Interviewer: The target is the ATP synthase F1 complex delta/epsilon subunit N-terminal domain-containing protein from Candidatus Amesbacteria.

Its sequence: MAKLALQVEVRSRQGLMFEGELFALSSFNKTGPFDVLPTHTNFITMIKDKLTLRRQDGRTEEINVADGVMMVEGNKVKVFLGITKT

The starting antibody Fv, numbered sequentially along each chain: VH: QVQLVQSGAEVKKPGASVKVSCKASGYTFLYYFIHWVRQAPGQGLEWMGRIIPQNGNIKYAPRLQDRVTMTRDTSTSTVYMELSSLRSEDTAVYYCASELVHRTYWGQGTTVTVSS VL: DVVMTQSPLSLPVTLGQPASISCKSSQSLLDKNGNSSLNWFQQRPGQSPRRLIYQVSYRSPGVPDRFSGSGSGTDFTLKISRVEAEDVGVYYCLQTSYEPLLFGQGTRLEIK

Folding the sequences together gives this model.
Amino acid sequence: MAKLALQVEVRSRQGLMFEGELFALSSFNKTGPFDVLPTHTNFITMIKDKLTLRRQDGRTEEINVADGVMMVEGNKVKVFLGITKT
Amino acid sequence: QVQLVQSGAEVKKPGASVKVSCKASGYTFLYYFIHWVRQAPGQGLEWMGRIIPQNGNIKYAPRLQDRVTMTRDTSTSTVYMELSSLRSEDTAVYYCASELVHRTYWGQGTTVTVSS
Amino acid sequence: DVVMTQSPLSLPVTLGQPASISCKSSQSLLDKNGNSSLNWFQQRPGQSPRRLIYQVSYRSPGVPDRFSGSGSGTDFTLKISRVEAEDVGVYYCLQTSYEPLLFGQGTRLEIK
Repeated sequence: MAKLALQVEVRSRQGLMFEGELFALSSFNKTGPFDVLPTHTNFITMIKDKLTLRRQDGRTEEINVADGVMMVEGNKVKVFLGITKT
Repeated sequence: QVQLVQSGAEVKKPGASVKVSCKASGYTFLYYFIHWVRQAPGQGLEWMGRIIPQNGNIKYAPRLQDRVTMTRDTSTSTVYMELSSLRSEDTAVYYCASELVHRTYWGQGTTVTVSS
Repeated sequence: DVVMTQSPLSLPVTLGQPASISCKSSQSLLDKNGNSSLNWFQQRPGQSPRRLIYQVSYRSPGVPDRFSGSGSGTDFTLKISRVEAEDVGVYYCLQTSYEPLLFGQGTRLEIK
């Protein structure tokens, strides 16, 4: 497997929250829970509840999400949290 | 449609080894962690360790680390657990389980009986 | 090692009544973001375990909403709002923040 990692950037209104390589990224959207793997899939989705960052050694970190958007292009993922202003 | 199919029951003598297989289908095998968990008759669940099929990263339970070996064959989507120097207290049902944050799947279990 | 202690170990319940199972960890499970990797598993008689709850309070796919999880830090609870006959089995908690992973002792739920 030539590309076995996600390249991830997570930002909020307060700035950069995470940047680096991850094994997987998991969250929730309107249809329920989902996982992002390094499979060269492209999509954009709104996210909520939690964002789970799974590192290459299997450890996880969870970030609480009121609202956000996740943009996936191949193995690159950008996440923007706190996008709603009301 | 997701399946974890384990090898059949085994009867072993003390001091022998056993190797249990767990073949996965219906999901993205490389990215789910595979755990091994055993359950002695009438007892609770005991975690034995886990392997990440994609990179081969392994953690063993400290109680078993001298006797357990986990391997994987990515071409057949199969993981293996081998337990050596068997004792009567190793009599148990051995489960494989795959895990990613939102999803888990369990094999049907493999009964290993260690008797003289 | 992080030890998980369940109570009660035996839980007879009348059909249709609520049930509650406690799980306590020997160390706090809070991460720096206030989250905990605490899971609940169900094992029906003669079956493999299945996960009911992960990350304290999230139901796994296909798990009925009568199952709920709560708690923080060291104290966690699984609740069944109305016990059904199919809920008979043994329930285990497990934390996944610290290796080695140690299951709770199990709580046997029975219909009385």

The structures and binding effects here are model predictions, not experimental findings.

What does light-chain Y54V do?

Designer: It comes out far behind the starting design, our baseline, in the prediction. This framework tyrosine only grazes target F28 and P33, yet with valine the antibody cannot be placed reliably on the target. Such faint contacts don't explain the loss, though the ring may support neighbouring binding loops.

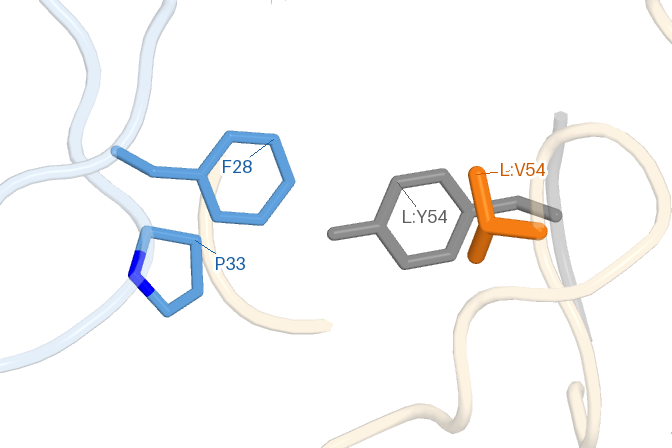
Light-chain Y54V laid onto the earlier pose near target F28 and P33, with the old side chain gray, the new one orange and target residues blue. Throughout, dashed lines are the polar contacts of just the one model drawn; a bond that most other predictions lack is treated as absent in the text.

Interviewer: What about heavy-chain F33L, R50N and H102W together?

Designer: That mutant scores far below the baseline. Beforehand, heavy-chain F33 rests against target F23, R54 and G58, and heavy-chain R50 hydrogen-bonds to the backbone of target D57. Heavy-chain H102 nestles among target S26, F28, P33 and F34 and bonds to the backbone of S27. The mutant has no dependable pose, so the blame cannot be divided.

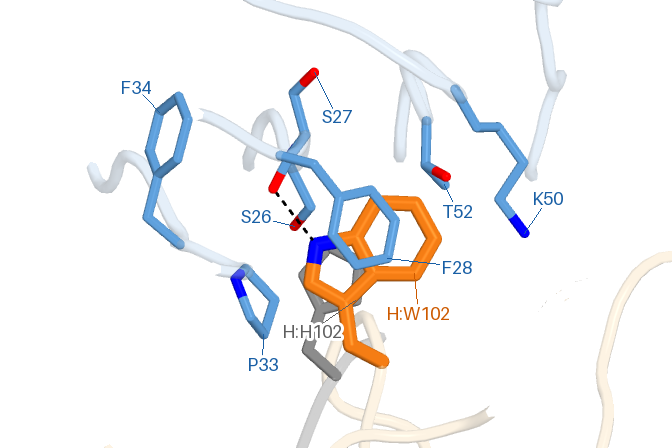
Heavy-chain H102W with target S26, S27, F28, P33 and F34.

Interviewer: And heavy-chain F33Y with light-chain N35T?

Designer: The pair is predicted to bind much more weakly, and its placement is uncertain. Tyrosine adds a hydroxyl to a ring lying against target F23. Light-chain N35, in CDR-L1, hydrogen-bonds to target K50, N64 and the backbone of E62, which a shorter, branched threonine might not reach. Either substitution could be responsible.

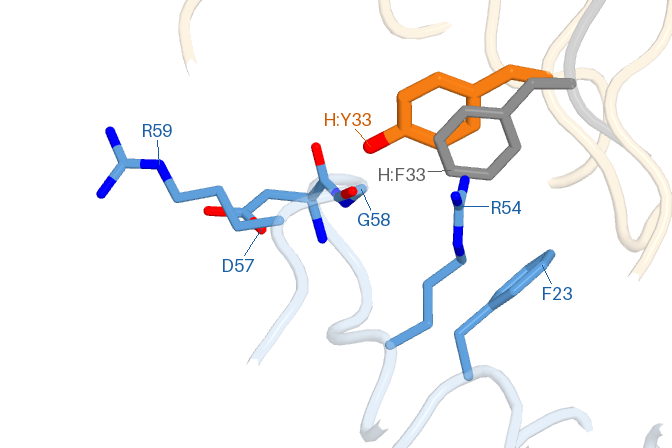
Heavy-chain F33Y laid onto the earlier pose, near target F23, R54 and G58.

Interviewer: How does light-chain E99Y fare?

Designer: It scores above the baseline and replaces it. Neither residue at this CDR-L3 position keeps a steady target contact here, but light-chain S37 gains a hydrogen bond to target E62. The benefit may be indirect, perhaps from removing a negative charge near an acidic stretch of the target.

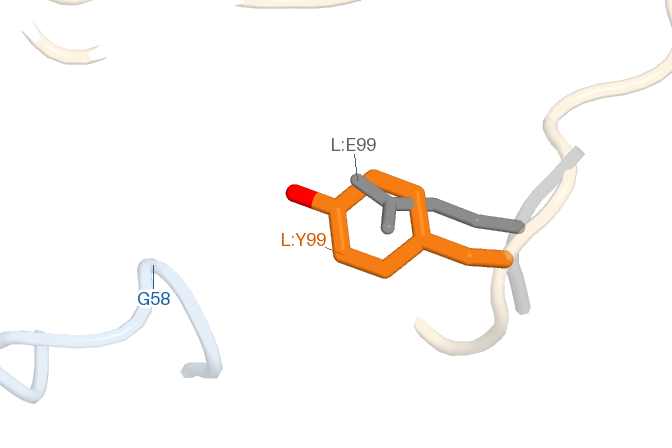
Light-chain E99Y with target G58.

Interviewer: What happens with heavy-chain F33S?

Designer: It falls far behind in the prediction, with no trustworthy pose. The CDR-H1 phenylalanine covers target F23, R54 and G58, and a small polar serine probably offers too little nonpolar surface to stand in for it.

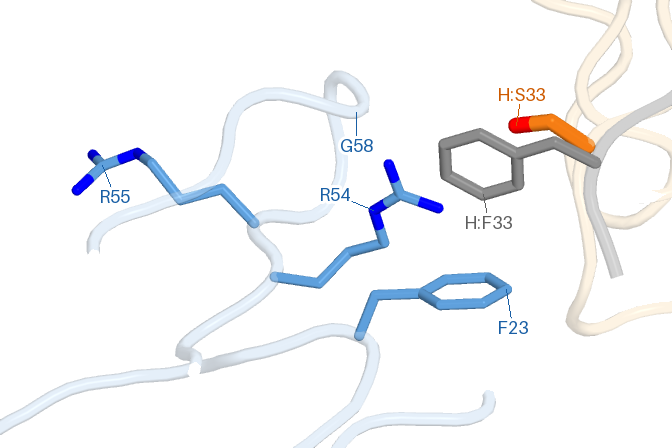
Heavy-chain F33S laid onto the earlier pose, beside target F23, R54 and G58.

Interviewer: And heavy-chain Y31G with L100N?

Designer: This mutant is predicted to bind more tightly, so both substitutions join the baseline. Heavy-chain Y31 lies against target L37, whereas glycine only brushes L37 and F23. In CDR-H3, heavy-chain L100 presses on target D35 and L37, while asparagine hydrogen-bonds to D35. An amide plausibly suits that carboxylate better than a hydrocarbon does, but neither substitution is tested alone.

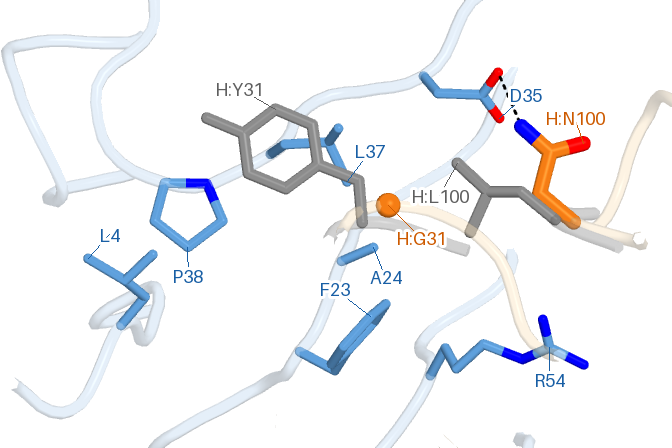
Heavy-chain L100N and Y31G with target F23, D35 and L37.

Interviewer: What do heavy-chain L30V and R50Y do?

Designer: Together they score far below the baseline. Heavy-chain L30 hardly meets target F23, while heavy-chain R50, in CDR-H2, bonds to the backbone of target D57. Losing that bond and the positive charge is a reasonable suspect, but there is no reliable pose to check it against.

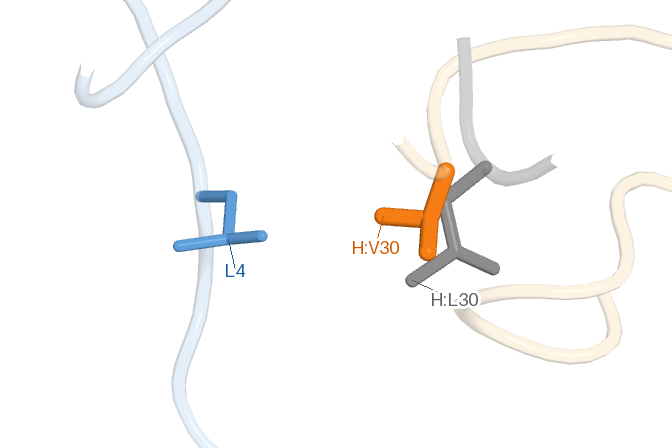
Heavy-chain L30V laid onto the earlier pose, with target L4.

Interviewer: How about heavy-chain G31V?

Designer: Predicted binding is much weaker. Valine gains packing against target L37, and light-chain Q55 gains a hydrogen bond to target E62. However, light-chain S37 loses its bond to that glutamate, and the negative light-chain D31 comes close to it. A branched side chain here may shift how the whole antibody sits, so an added local contact need not help.

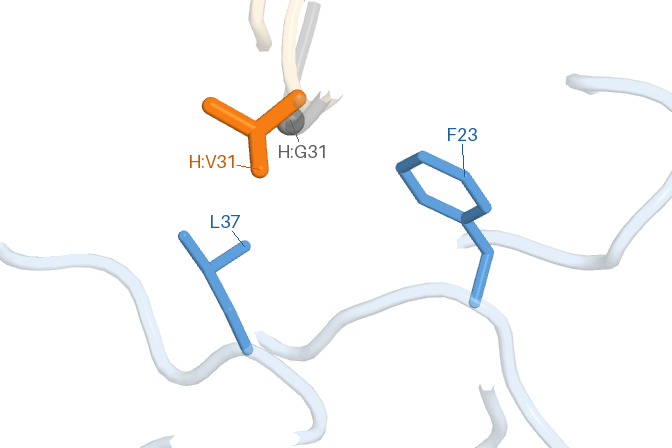
Heavy-chain G31V with target F23 and L37.

Interviewer: What of heavy-chain F33Y and N100Y with light-chain N35D?

Designer: That combination comes out far behind in the prediction and finds no settled placement. It alters the ring against target F23, replaces the asparagine bonded to target D35 with a bulky ring, and puts a negative charge where light-chain N35 meets target E62. Repulsion there is plausible, though not isolated.

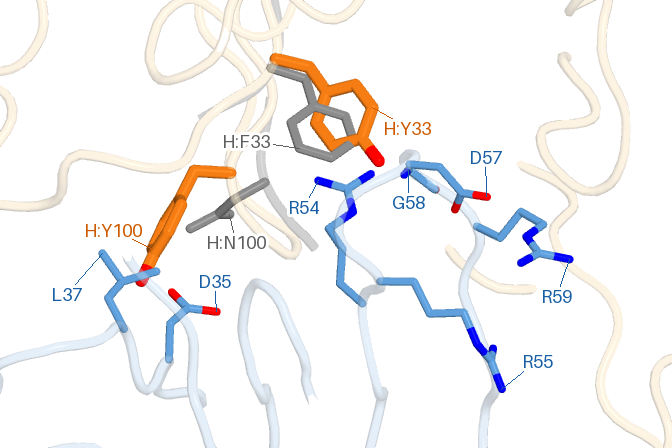
Heavy-chain F33Y and N100Y laid onto the earlier pose, near target D35, L37, R54 and G58.

Interviewer: And heavy-chain R50H and N100G with light-chain Y58I?

Designer: The mutant scores far below the baseline. It replaces the heavy-chain side chains that bond to target D35 and the backbone of D57, plus the CDR-L2 ring lying against target F28 and K50. Each replacement is smaller and may fall short of its partners, but the pose is too uncertain to tell.

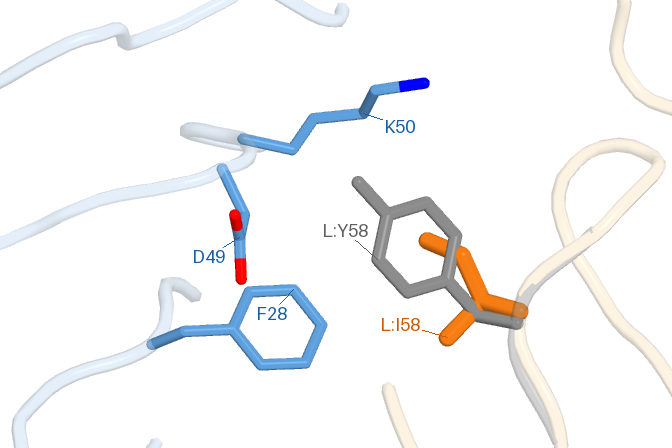
Light-chain Y58I laid onto the earlier pose, beside target F28, D49 and K50.

Interviewer: What about heavy-chain F33L and R103Y with light-chain Y98L?

Designer: These come out ahead in the prediction, and all three carry forward. Heavy-chain L33 keeps the packing on target R54 but gives up F23 and G58. Heavy-chain Y103 skims target P33 and D35, where arginine skimmed only P33. Light-chain position 98 has no steady contact either way, and light-chain N35 loses its bond to target N64. The contacts don't explain the gain, but leucine is evidently tolerated at heavy-chain 33 in this company.

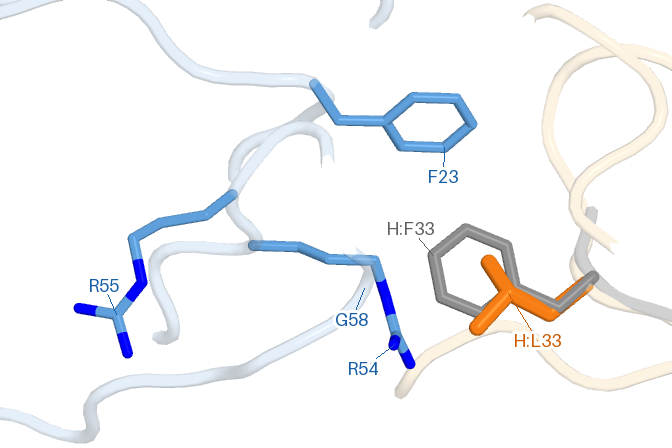
Heavy-chain F33L with target F23, R54 and G58.

Interviewer: How does heavy-chain H102N fare?

Designer: It is predicted to bind far more weakly, with no convincing pose. The histidine fits against target S26, F28, P33 and F34 while bonding to the backbone of S27. Asparagine can also form hydrogen bonds, so the ring's size and shape probably matter too.

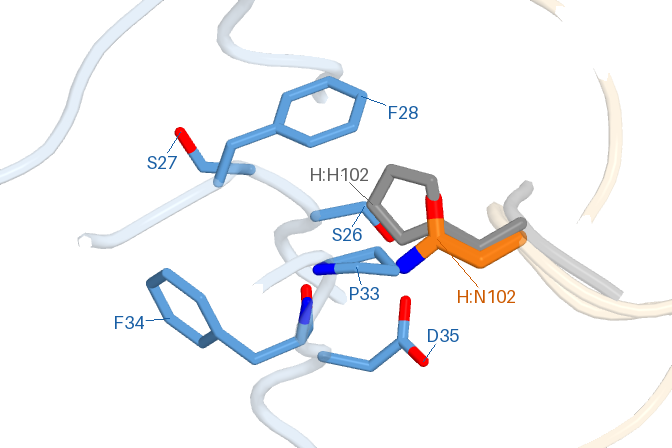
Heavy-chain H102N laid onto the earlier pose, among target S26, S27, F28, P33 and F34.

Interviewer: And light-chain S37G?

Designer: It scores below the baseline. The serine hydroxyl hydrogen-bonds to target E62, and glycine has no side chain to offer. Light-chain D31 also ends up near that glutamate, so the mutant appears to trade a favorable bond for a meeting of like charges.

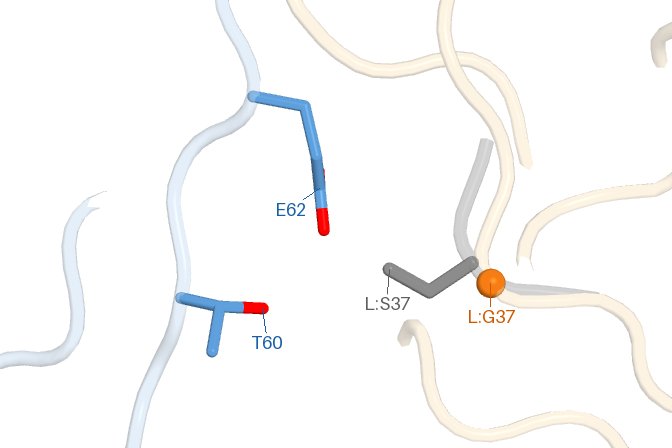
Light-chain S37G with target T60 and E62.

Interviewer: What happens with heavy-chain T28R and I52P plus light-chain N35L?

Designer: The prediction puts them far behind and gives no firm placement. Heavy-chain T28 only grazes target L37, but heavy-chain I52 sits against target F23 and D57, and light-chain N35 bonds to target K50 and the backbone of E62. Proline could distort CDR-H2, and a leucine side chain cannot make those bonds. Their separate costs are unknown.

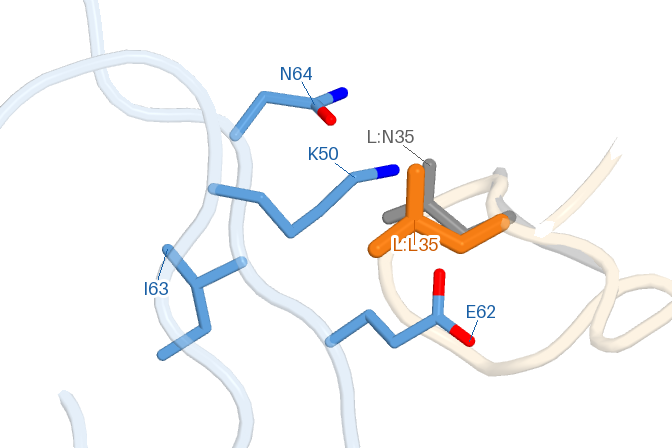
Light-chain N35L laid onto the earlier pose, near target K50, E62 and N64.

Interviewer: And heavy-chain L30W, Y32N and Y103N?

Designer: This mutant scores far below the baseline. Heavy-chain position 30 swaps a faint contact with target F23 for one with L37, position 32 still brushes target F23, and position 103 loses its slight contact with target P33 and D35. Light-chain Q55 gains a bond to target E62, but heavy-chain N100 loses its bond to target D35. These peripheral residues may help hold CDR-H3 in position.

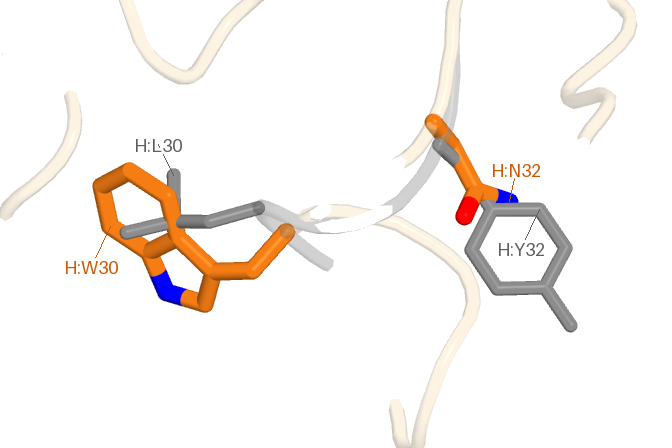
Heavy-chain L30W and Y32N, with no target residue close enough to be drawn.

Interviewer: What does heavy-chain E99D do?

Designer: It is predicted to bind much more weakly. Both glutamate and aspartate form a salt bridge with target R54, so the contacts alone give no explanation. Aspartate is one methylene shorter, and keeping the bridge might strain CDR-H3.

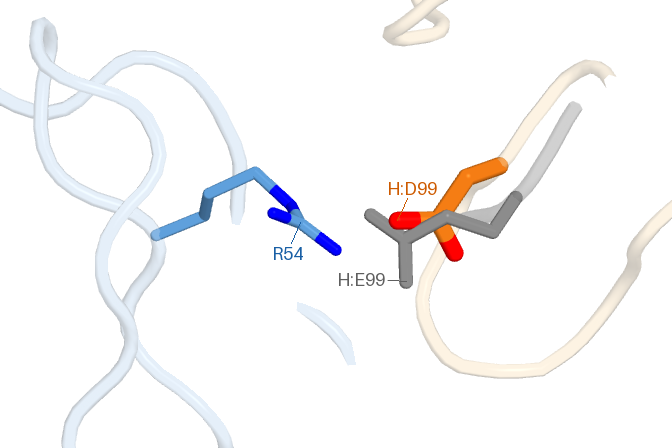
Heavy-chain E99D with target R54.

Interviewer: How about light-chain K32I?

Designer: It scores about level with the baseline, which keeps its lysine. That lysine lies against target E61 and forms a salt bridge with it, while isoleucine makes no lasting contact. The bridge seems to add little, perhaps because water competes for both charges.

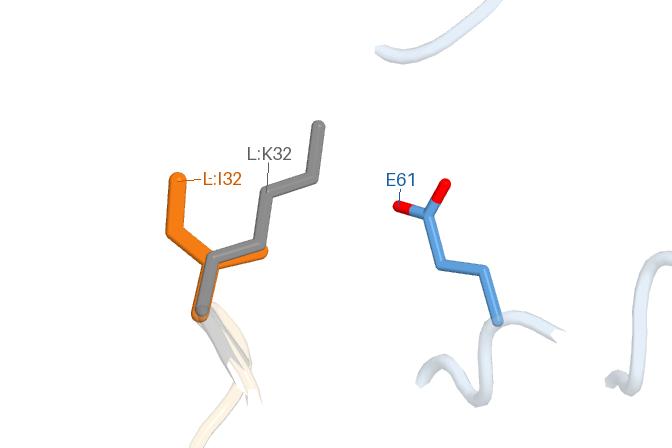
Light-chain K32I with target E61.

Interviewer: And light-chain D31Y, S36P and Y54F?

Designer: They come out far behind in the prediction. The first two lose faint contacts with target E62, while light-chain F54 packs more fully against target F28. Light-chain Q55 gains a bond to target E62, but hydrogen bonds disappear from light-chain N33 to target E61 and from light-chain N35 to target K50. Heavy-chain H102 now leans on target S27 without bonding to its backbone. Proline may reshape CDR-L1, though its effect is not isolated.

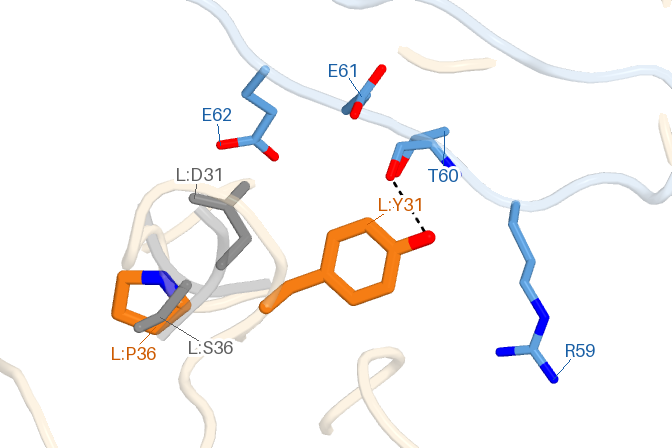
Light-chain D31Y and S36P with target R59, T60, E61 and E62.

Interviewer: Which design is best overall?

Designer: The one carrying heavy-chain Y31G, F33L, L100N and R103Y with light-chain Y98L and E99Y. It scores far above the start, and its interface is confidently predicted.

Its sequence: VH: QVQLVQSGAEVKKPGASVKVSCKASGYTFLGYLIHWVRQAPGQGLEWMGRIIPQNGNIKYAPRLQDRVTMTRDTSTSTVYMELSSLRSEDTAVYYCASENVHYTYWGQGTTVTVSS VL: DVVMTQSPLSLPVTLGQPASISCKSSQSLLDKNGNSSLNWFQQRPGQSPRRLIYQVSYRSPGVPDRFSGSGSGTDFTLKISRVEAEDVGVYYCLQTSLYPLLFGQGTRLEIK

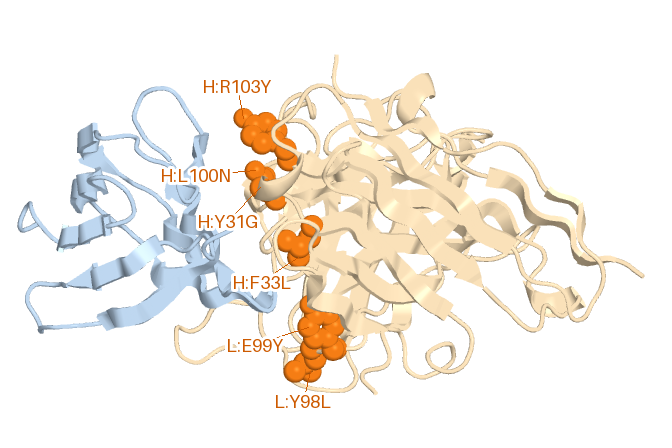
The whole final complex, with the target pale blue, the binder pale orange and side chains that differ from the start as orange spheres.

Interviewer: What does this target want from a binder?

Designer: In CDR-H3, the predictions favor a full-length glutamate at heavy-chain 99 for target R54, and histidine at heavy-chain 102 for the patch around target F28 and P33. Single substitutions support both. An amide at heavy-chain 100 facing target D35 is favored too, though only tested in combination.

Heavy-chain 33 appears to want a nonpolar side chain against target R54, and heavy-chain 31 does far better as glycine than valine. Heavy-chain I52 covers target F23, and heavy-chain R50 bonds to the backbone of target D57. Mutants replacing either fall behind, always alongside other substitutions.

On the light-chain side, the predictions favor neutral hydrogen-bonding groups at N33, N35 and S37, facing target K50, E61 and E62. Light-chain Y58 supplies a ring against target F28, and tyrosine is preferred to glutamate at light-chain 99, where it rests on target R59 in the final design.

The predictions argue against shrinking the CDR-H3 anchors, putting serine at heavy-chain 33, removing hydrogen-bond partners of target E62 and, more tentatively, bringing negative charge near it. They also caution against judging by contacts alone: the salt bridge to target E61 can go at little predicted cost, while shortening the partner of target R54 is costly even with its bridge intact.